# Reshaping a minibinder against a DUF4304 domain-containing protein

The starting design is a 73-residue minibinder that lays a strand and a helix against its target, a DUF4304 domain-containing protein. All structures and binding effects here are computed, not measured.

Target: MTSEVSPSWQLFIDQHPQCMKVLRQLSNLEWYQTGGWSSFIGPYHAGIYMQVAKGNWYNYGLDGIHFEFGLTQESLDAKTLSIDLHVCHKNLFDREKFNALTIDRLEEVANGWEAEGIRFSRTNLTDRMSLPVRFTKTGFGKQVSAALTQMSELAPIIDDGLNRL

Starting binder: MIEIDGEITDKDVEELVKFLKANPDRIIFRDKKGKILAIYRLGLDLKKADLKTAIKVLERIKKDFIELIKELE

The predicted pose of the binder on its target:
């Protein structure tokens, strides 16, 4: 018997509890509690995404600057996902100047991490960096929140870049 | 704003779904103290979904938020 819900929305429904486990972990972390962070949740084409961003990152109205992960069937099958630093906007700030001000410092911080497979781009204005994460079903909340905690080390660089515009 | 402590009937969910389809921007979920817990960007995609799908999505979100609030207390 087929589901009454479309396959793409069914994946959103089925994986929403995993996003809540991440949010639960984040809500207990000092950097998240005190830094003006918010979480944003929405559908992918077939799945669910969660973004984490600070109030000054232009992410409240439309996609601005954020850390993002998604759960799709592909990521579930592979038991891997990435936390992506995205710099998106619709003419809210000088993205080219921001990227030029931040790119070397972002790379320097990421190069100090003990993580494998970090992808970094100097030419892509939007997809600046990816941190791969391997996960288990039961450990998802802790594993993803730990990766987001790692990504949060980039926030002072992002804030400084925005302040210099 | 959606209050987590209120009992929500099937009729309330149906009315909320209609509201969301008419106002496609976003939904903000807050705790009892007014702190934002999450911001959902569902409206445009829910306009494309049938009513049964939209209800099930919102019911899942509601259930999970009630559980989250209890766990955070």
């Amino acid at each position: 018997m087929t589901s009454e819900v479309s396959p793409s929305w069914q994946l959103f429904i089925d994986q929403h509890p995993q996003c809540m486990k991440v949010l639960r972990q984040l809500s207990n972390l000092e950097w998240y509690q005190t830094g003006g962070w918010s979480s944003f949740i929405g559908p992918y084409h077939a799945g669910i995404y969660m973004q984490v961003a600070k109030g000054n990152w232009y992410n409240y109205g439309l996609d601005g600057i954020h850390f993002e992960f998604g759960l799709t069937q592909e990521s579930l099958d592979a038991k891997t996902l990435s936390i992506d630093l995205h710099v998106c906007h619709k003419n809210l700030f000088d993205r080219e100047k921001f990227n030029a001000l931040t790119i070397d410092r972002l790379e320097e911080v990421a190069n100090g991490w003990e993580a494998e497979g970090i992808r970094f781009s100097r030419t892509n204005l939007t997809d600046r960096m990816s941190l791969p994460v391997r996960f288990t079903k039961t450990g998802f909340g802790k594993q993803v929140s730990a990766a987001l905690t790692q990504m949060s080390e980039l926030a002072p660089i992002i804030d400084d870049g925005l302040n210099r515009l | 704003m959606i209050e987590i402590d209120g009992e929500i009937t099937d009729k309330d969910v149906e009315e909320l779904v209609k509201f969301l389809k008419a106002n496609p921007d976003r939904i903000i979920f807050r705790d009892k103290k007014g702190k934002i817990l999450a911001i959902y960007r569902l409206g445009l995609d829910l306009k494309k979904a049938d009513l049964k799908t939209a209800i099930k999505v919102l019911e899942r979100i509601k259930k999970d938020f009630i559980e989250l609030i209890k766990e955070l207390e």

In the binder's third strand, Ile39 and Arg41 pair backbone to backbone with the target strand carrying Ser39 and Ile41. The binder's third helix follows the target's helical face from Trp9 to Ser27. Each round makes substitutions in the running best, initially this design.

## Round 1: p.Arg41Trp, p.Asp64Asn, p.Glu71Gly

Q: Binder Arg41 and Glu71 form salt bridges with target Asp63 and Arg24, while binder Asp64 hydrogen-bonds to target His16. What if all three become neutral?

A: The variant ranks worse. Trp41 packs broadly and Asn64 keeps the hydrogen bond, but both bridges disappear. Glycine may also loosen the helix.

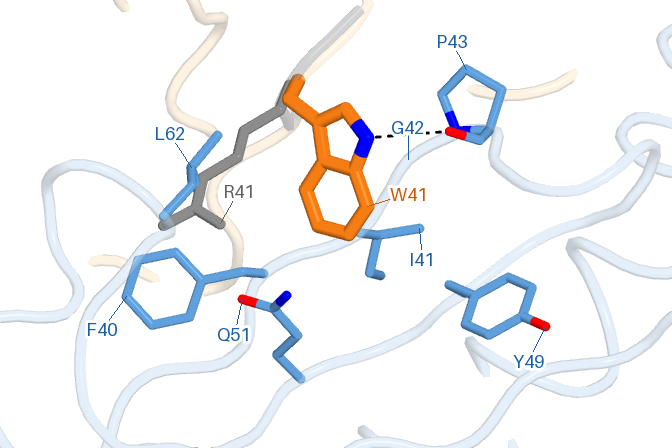
p.Arg41Trp near target Phe40, Tyr49 and Leu62, with the old side chain gray, the new orange and target residues blue. Throughout, dashed lines are the polar contacts of just the one model drawn; the text counts only contacts that most of the models share.

## Round 2: p.Ala38Asn, p.Leu46Met, p.Lys56His

Q: Binder Ala38 grazes target Leu23 and Ile41; binder Leu46 and Lys56 touch target Trp9 and Val5. How do their replacements fare?

A: Computed binding goes down. Asn38 hydrogen-bonds to target Ser39, Met46 keeps its contact, and His56 leaves target Val5. A polar amide may suit position 38's greasy surroundings poorly.

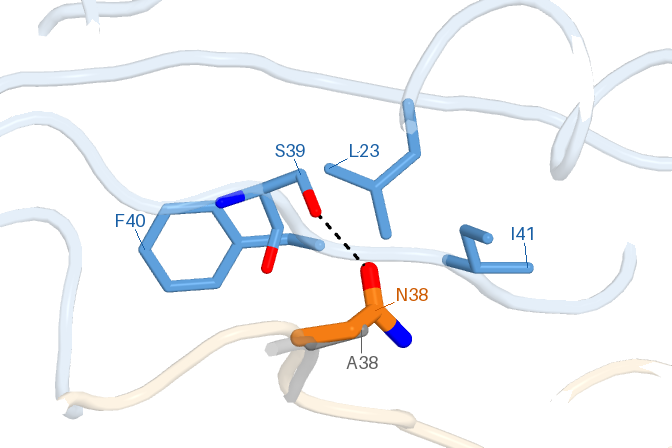
p.Ala38Asn beside target Leu23, Ser39 and Ile41.

## Round 3: p.Ala38Val, p.Asp45Pro, p.Phe65Ala

Q: Binder Ala38 hardly reaches the target, Asp45 meets target Trp9 and Pro43, and Phe65 meets target Met20. What do these substitutions do?

A: The design scores above the start and becomes the running best. Val38 packs against target Leu23 and Ile41, plausibly filling a hydrophobic gap, though its effect is not isolated. Pro45 retains target Pro43, while Ala65 makes no lasting contact.

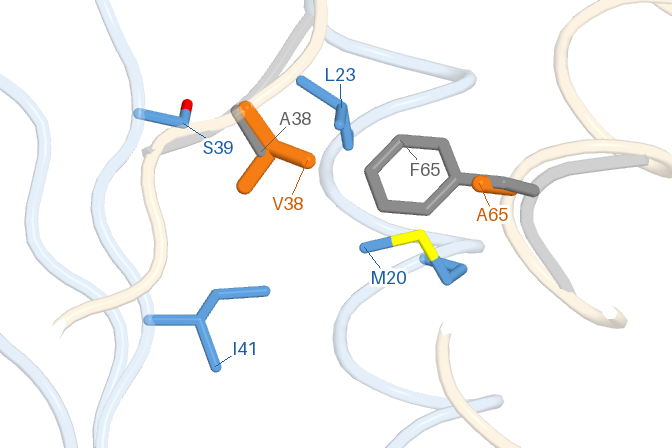
p.Ala38Val and p.Phe65Ala with target Met20, Leu23 and Ile41.

## Round 4: p.Ile36Ser, p.Leu42Phe, p.Asp64Ser, p.Leu72Phe

Q: Binder Ile36 brushes target Tyr60, and binder Leu42, Asp64 and Leu72 meet target Phe12, His16 and Ser27. What follows when all four change?

A: The variant ranks far worse, with no reliable placement on the target. Shortening Asp64 or crowding the leucine sites could be responsible.

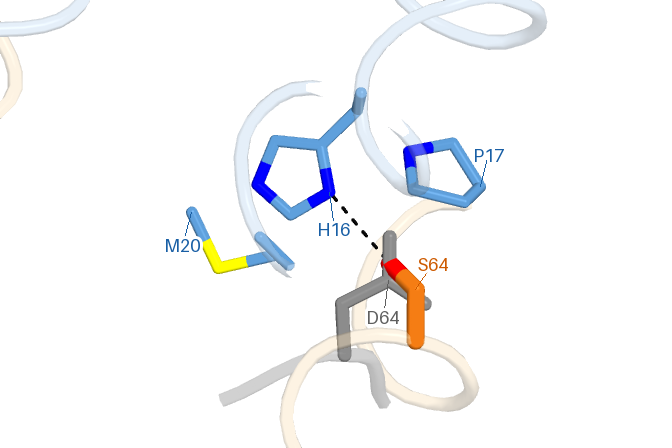
p.Asp64Ser near target His16, Pro17 and Met20.

## Round 5: p.Arg26Met, p.Ile28Ala, p.Leu37Tyr

Q: Binder Arg26 hydrogen-bonds to target Tyr60's backbone, Leu37 touches target Leu23, and Ile28 has no regular target partner. How does the design respond?

A: It scores far below the running best, and its binding position is uncertain. Trimming Ile28 might weaken the binder's own sheet.

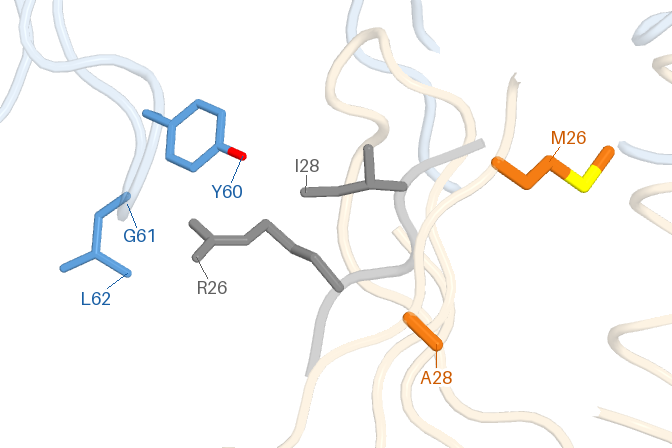
p.Arg26Met and p.Ile28Ala, overlaid on the earlier pose near target Tyr60, Gly61 and Leu62.

## Round 6: p.Ile4Lys, p.Glu7Asn, p.Asp12Ser

Q: None of these binder residues consistently touches the target. Does changing them matter?

A: The ranking is about level, so the running best stays. The replacements also sit outside the interface, which probably explains it.

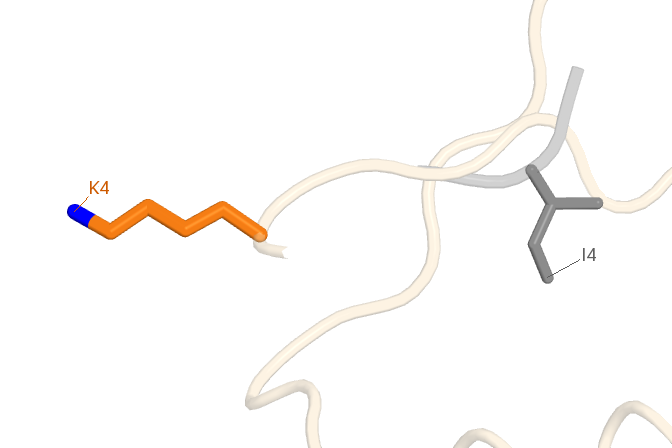
p.Ile4Lys, with the old binder overlaid on the new pose and no target residue nearby.

## Round 7: p.Ile36Phe, p.Arg41Thr, p.Lys56Leu, p.Leu68Trp

Q: Among these, binder Arg41 bridges to target Asp63, and Leu68 rests on target Leu23 and Arg24. What does a more hydrophobic set do?

A: Computed binding drops sharply. Thr41 keeps the backbone pairing and Trp68 adds target Met20, but binder Leu37 and Leu72 lose their contacts. Both new rings reach target Leu23 and may displace their neighbours.

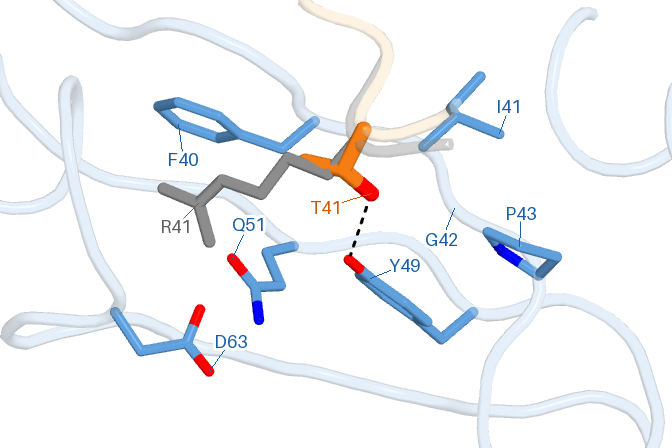
p.Arg41Thr near target Ile41, Tyr49 and Asp63.

## Round 8: p.Glu3Pro, p.Leu42Ile, p.Arg60Tyr, p.Glu71Asp

Q: Binder Arg60 spans target Ile13, His16 and Pro17, while binder Leu42 and Glu71 meet target Phe12 and Arg24. Where does this combination land?

A: It is far inferior by the score. Ile42 and Asp71 preserve those partners, whereas binder Tyr60 keeps only target Ile13. The ring may fit poorly, or Pro3 may distort the first strand.

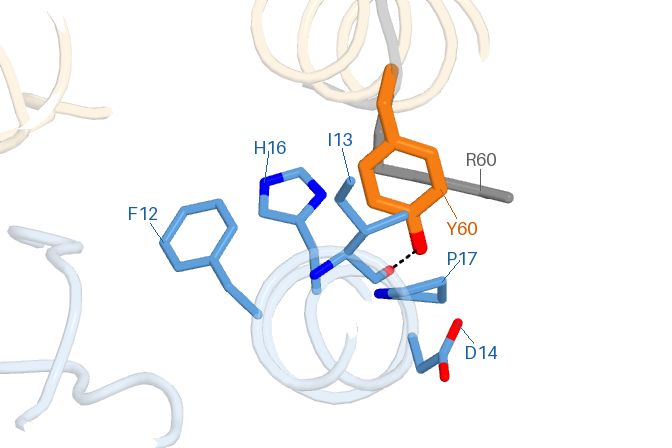
p.Arg60Tyr beside target Ile13, His16 and Pro17.

## Round 9: p.Arg41Val, p.Lys56Leu, p.Leu58Val, p.Arg60Gln

Q: Binder Arg41 has polar links to target Gln51, Asn59 and Asp63, and binder Lys56 and Arg60 touch target Val5 and Ile13. What happens without these charges?

A: Computed binding goes up, and all four substitutions carry forward. Val41 trades the polar links for packing against target Leu62 and keeps the backbone pairing; valine's preference for strands may help. Gln60 retains target Ile13, while Leu56 and Val58 offer little or no contact.

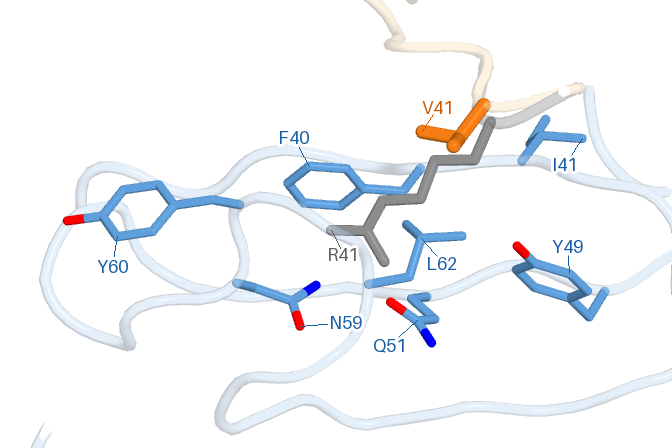
p.Arg41Val among target Phe40, Ile41 and Leu62.

## Round 10: p.Leu46Phe, p.Gln60Phe, p.Glu71Trp, p.Leu72Gln

Q: These binder positions meet target Trp9, Ile13, Arg24 and Ser27, respectively. How do three aromatics and an amide compare?

A: They rank far worse. The rings keep their partners, but the salt bridge to target Arg24 goes, as does some neighbouring packing on target Trp9, Phe12 and His16. Extra bulk may spoil the fit.

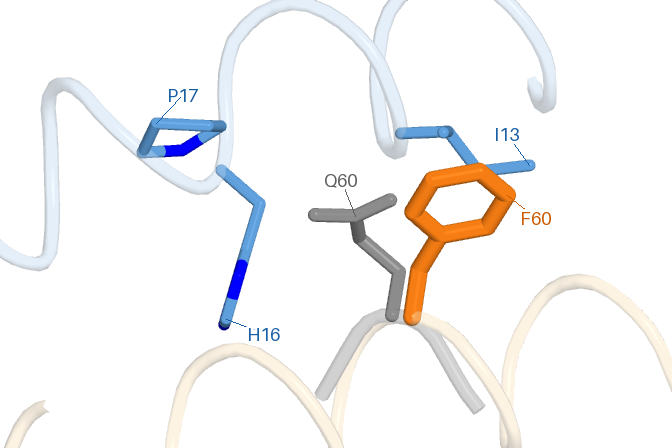
p.Gln60Phe near target Ile13, His16 and Pro17.

## Round 11: p.Glu7Asn, p.Asp12Ser, p.Val38Ala, p.Pro45Glu

Q: Binder Val38 contacts target Leu23 and Ile41, and Pro45 contacts target Trp9 and Pro43. What if both change, along with two loop residues?

A: The score is essentially unchanged, and nothing is kept. Ala38 loses most of its packing and Glu45 holds only target Pro43, suggesting that Val38 is dispensable in this setting.

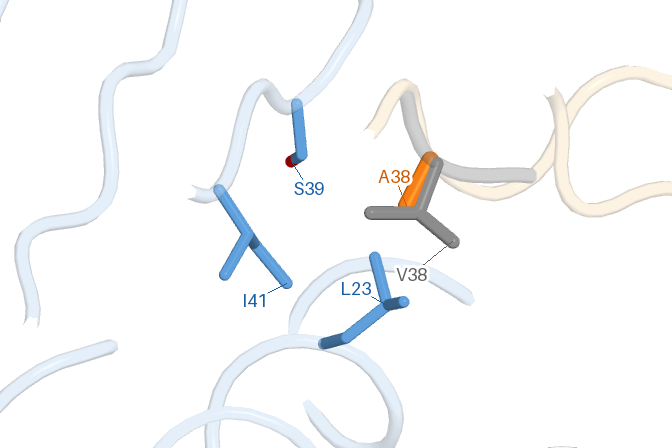
p.Val38Ala beside target Leu23, Ser39 and Ile41.

## Round 12: p.Arg26Gln, p.Leu37Ile, p.Ile39Phe, p.Gln60Thr

Q: The outgoing side chains touch target Tyr60, Leu23, Phe40 and Ile13, in that order. What is the effect of replacing them?

A: The variant ranks about even and is set aside. Phe39 keeps the strand pairing and adds target Ser38 and Tyr60, perhaps offsetting the contacts that fade at binder positions 26 and 37.

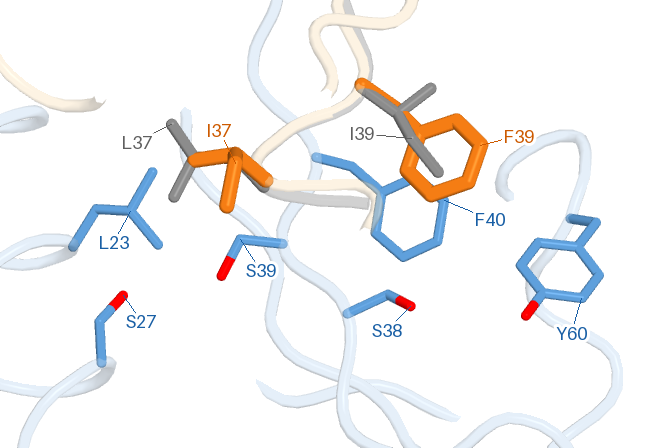
p.Ile39Phe and p.Leu37Ile with target Leu23, Ser38, Phe40 and Tyr60.

## Round 13: p.Tyr40Ile, p.Leu46Glu, p.Leu72Phe

Q: Binder Tyr40 hydrogen-bonds to target His16, while binder Leu46 and Leu72 lie against target Trp9 and Ser27. How does this trio score?

A: Far below the running best. Ile40 touches only target Ile41, Phe72 keeps its partner, and Glu46 disengages. Putting a charge beside target Trp9 is a plausible cost.

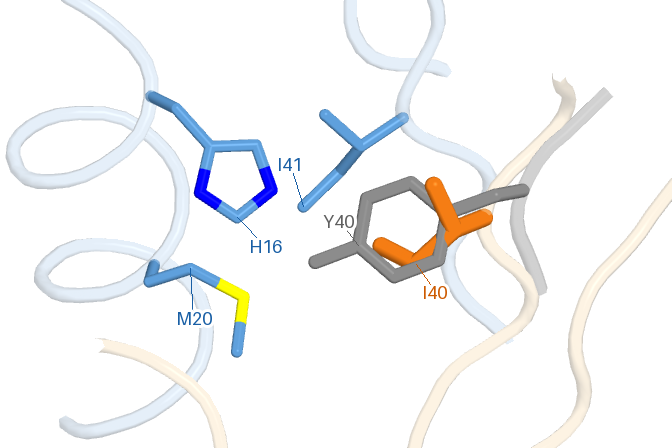
p.Tyr40Ile near target His16, Met20 and Ile41.

## Round 14: p.Lys35His, p.Leu37Ala, p.Leu42Ala, p.Leu68Lys

Q: Binder Lys35 hydrogen-bonds to target Gln33's backbone, and the three leucines cover target Phe12, Leu23 and Arg24. What comes of exchanging them?

A: Computed binding falls steeply, and no dependable complex emerges. Lost hydrophobic packing is a likely cause, and Lys68 may repel target Arg24.

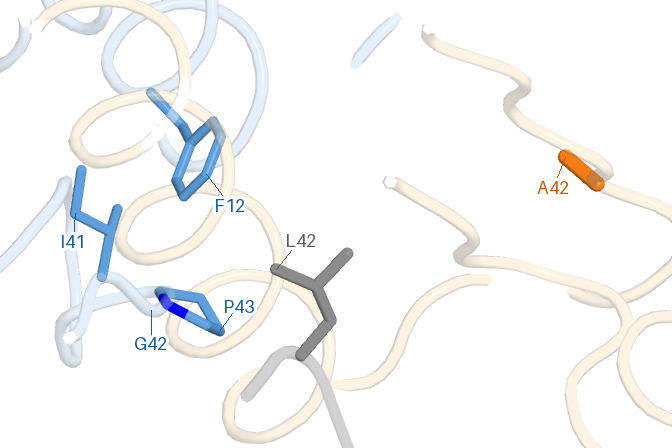
p.Leu42Ala, overlaid on the earlier pose beside target Phe12, Ile41 and Pro43.

## Round 15: p.Glu7Asn, p.Pro24Gly, p.Tyr40Ala

Q: Binder Tyr40 lies against target His16 and Ile41, while the two loop residues sit off the interface. What do smaller side chains bring?

A: The design is superior by the score and becomes the running best. Ala40 only skims target Ile41, but binder Val38, Val41 and Asp64 gain target Met20, Phe40 and Pro17. Removing the ring may let them settle closer, although Gly24 could also contribute.

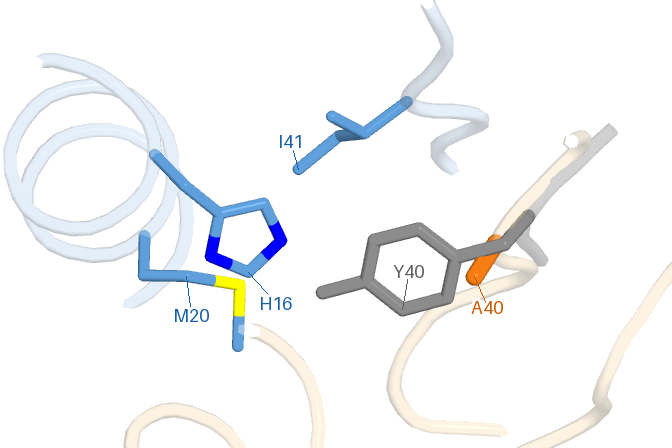
p.Tyr40Ala near target His16, Met20 and Ile41.

## Round 16: p.Leu37Ile, p.Val41Gly, p.Val57Ser

Q: Binder Leu37 meets target Leu23, Val41 meets target Phe40 and Leu62, and Val57 nestles among target Trp9, Phe12 and Ile13. How do the substitutes rank?

A: Far worse, with no trustworthy docking arrangement. Glycine may slacken the paired strand, and serine probably suits the hydrophobic cluster poorly.

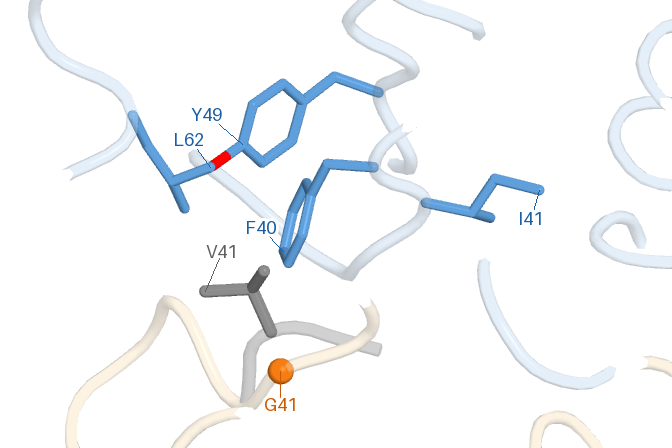
p.Val41Gly beside target Phe40, Ile41 and Leu62.

## What this target wants

The overall best design combines rounds 3, 9 and 15. It ranks far better than the start, with a confidently predicted interface.

Final binder: MIEIDGNITDKDVEELVKFLKANGDRIIFRDKKGKILVIAVLGLPLKKADLKTAILVVEQIKKDAIELIKELE

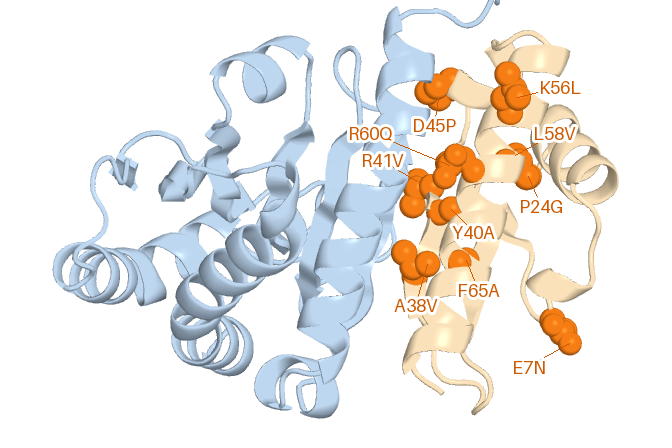
The final complex, with the target pale blue, the binder pale orange and substituted side chains as orange spheres.

The predictions favor a binder strand paired through positions 39 and 41, with hydrophobic side chains at 37, 39 and 41 covering target Leu23, Phe40 and Leu62. Valine at 41 and a small alanine at 40 feature in the best design.

Along the helical face, they favor aliphatic residues: binder Leu46 and Val57 on target Trp9, Ile61 on target Phe12, and Leu68 on target Met20 and Leu23. Two binder acids complete the fit, Asp64 hydrogen-bonding to target His16 and Glu71 bridging to target Arg24.

Because substitutions come in groups, the cautions are inferences. The predictions disfavor combinations that put aromatics at binder positions 60, 68, 71 or 72, glycine in the paired strand or third helix, or polar residues at 46, 57 or 68.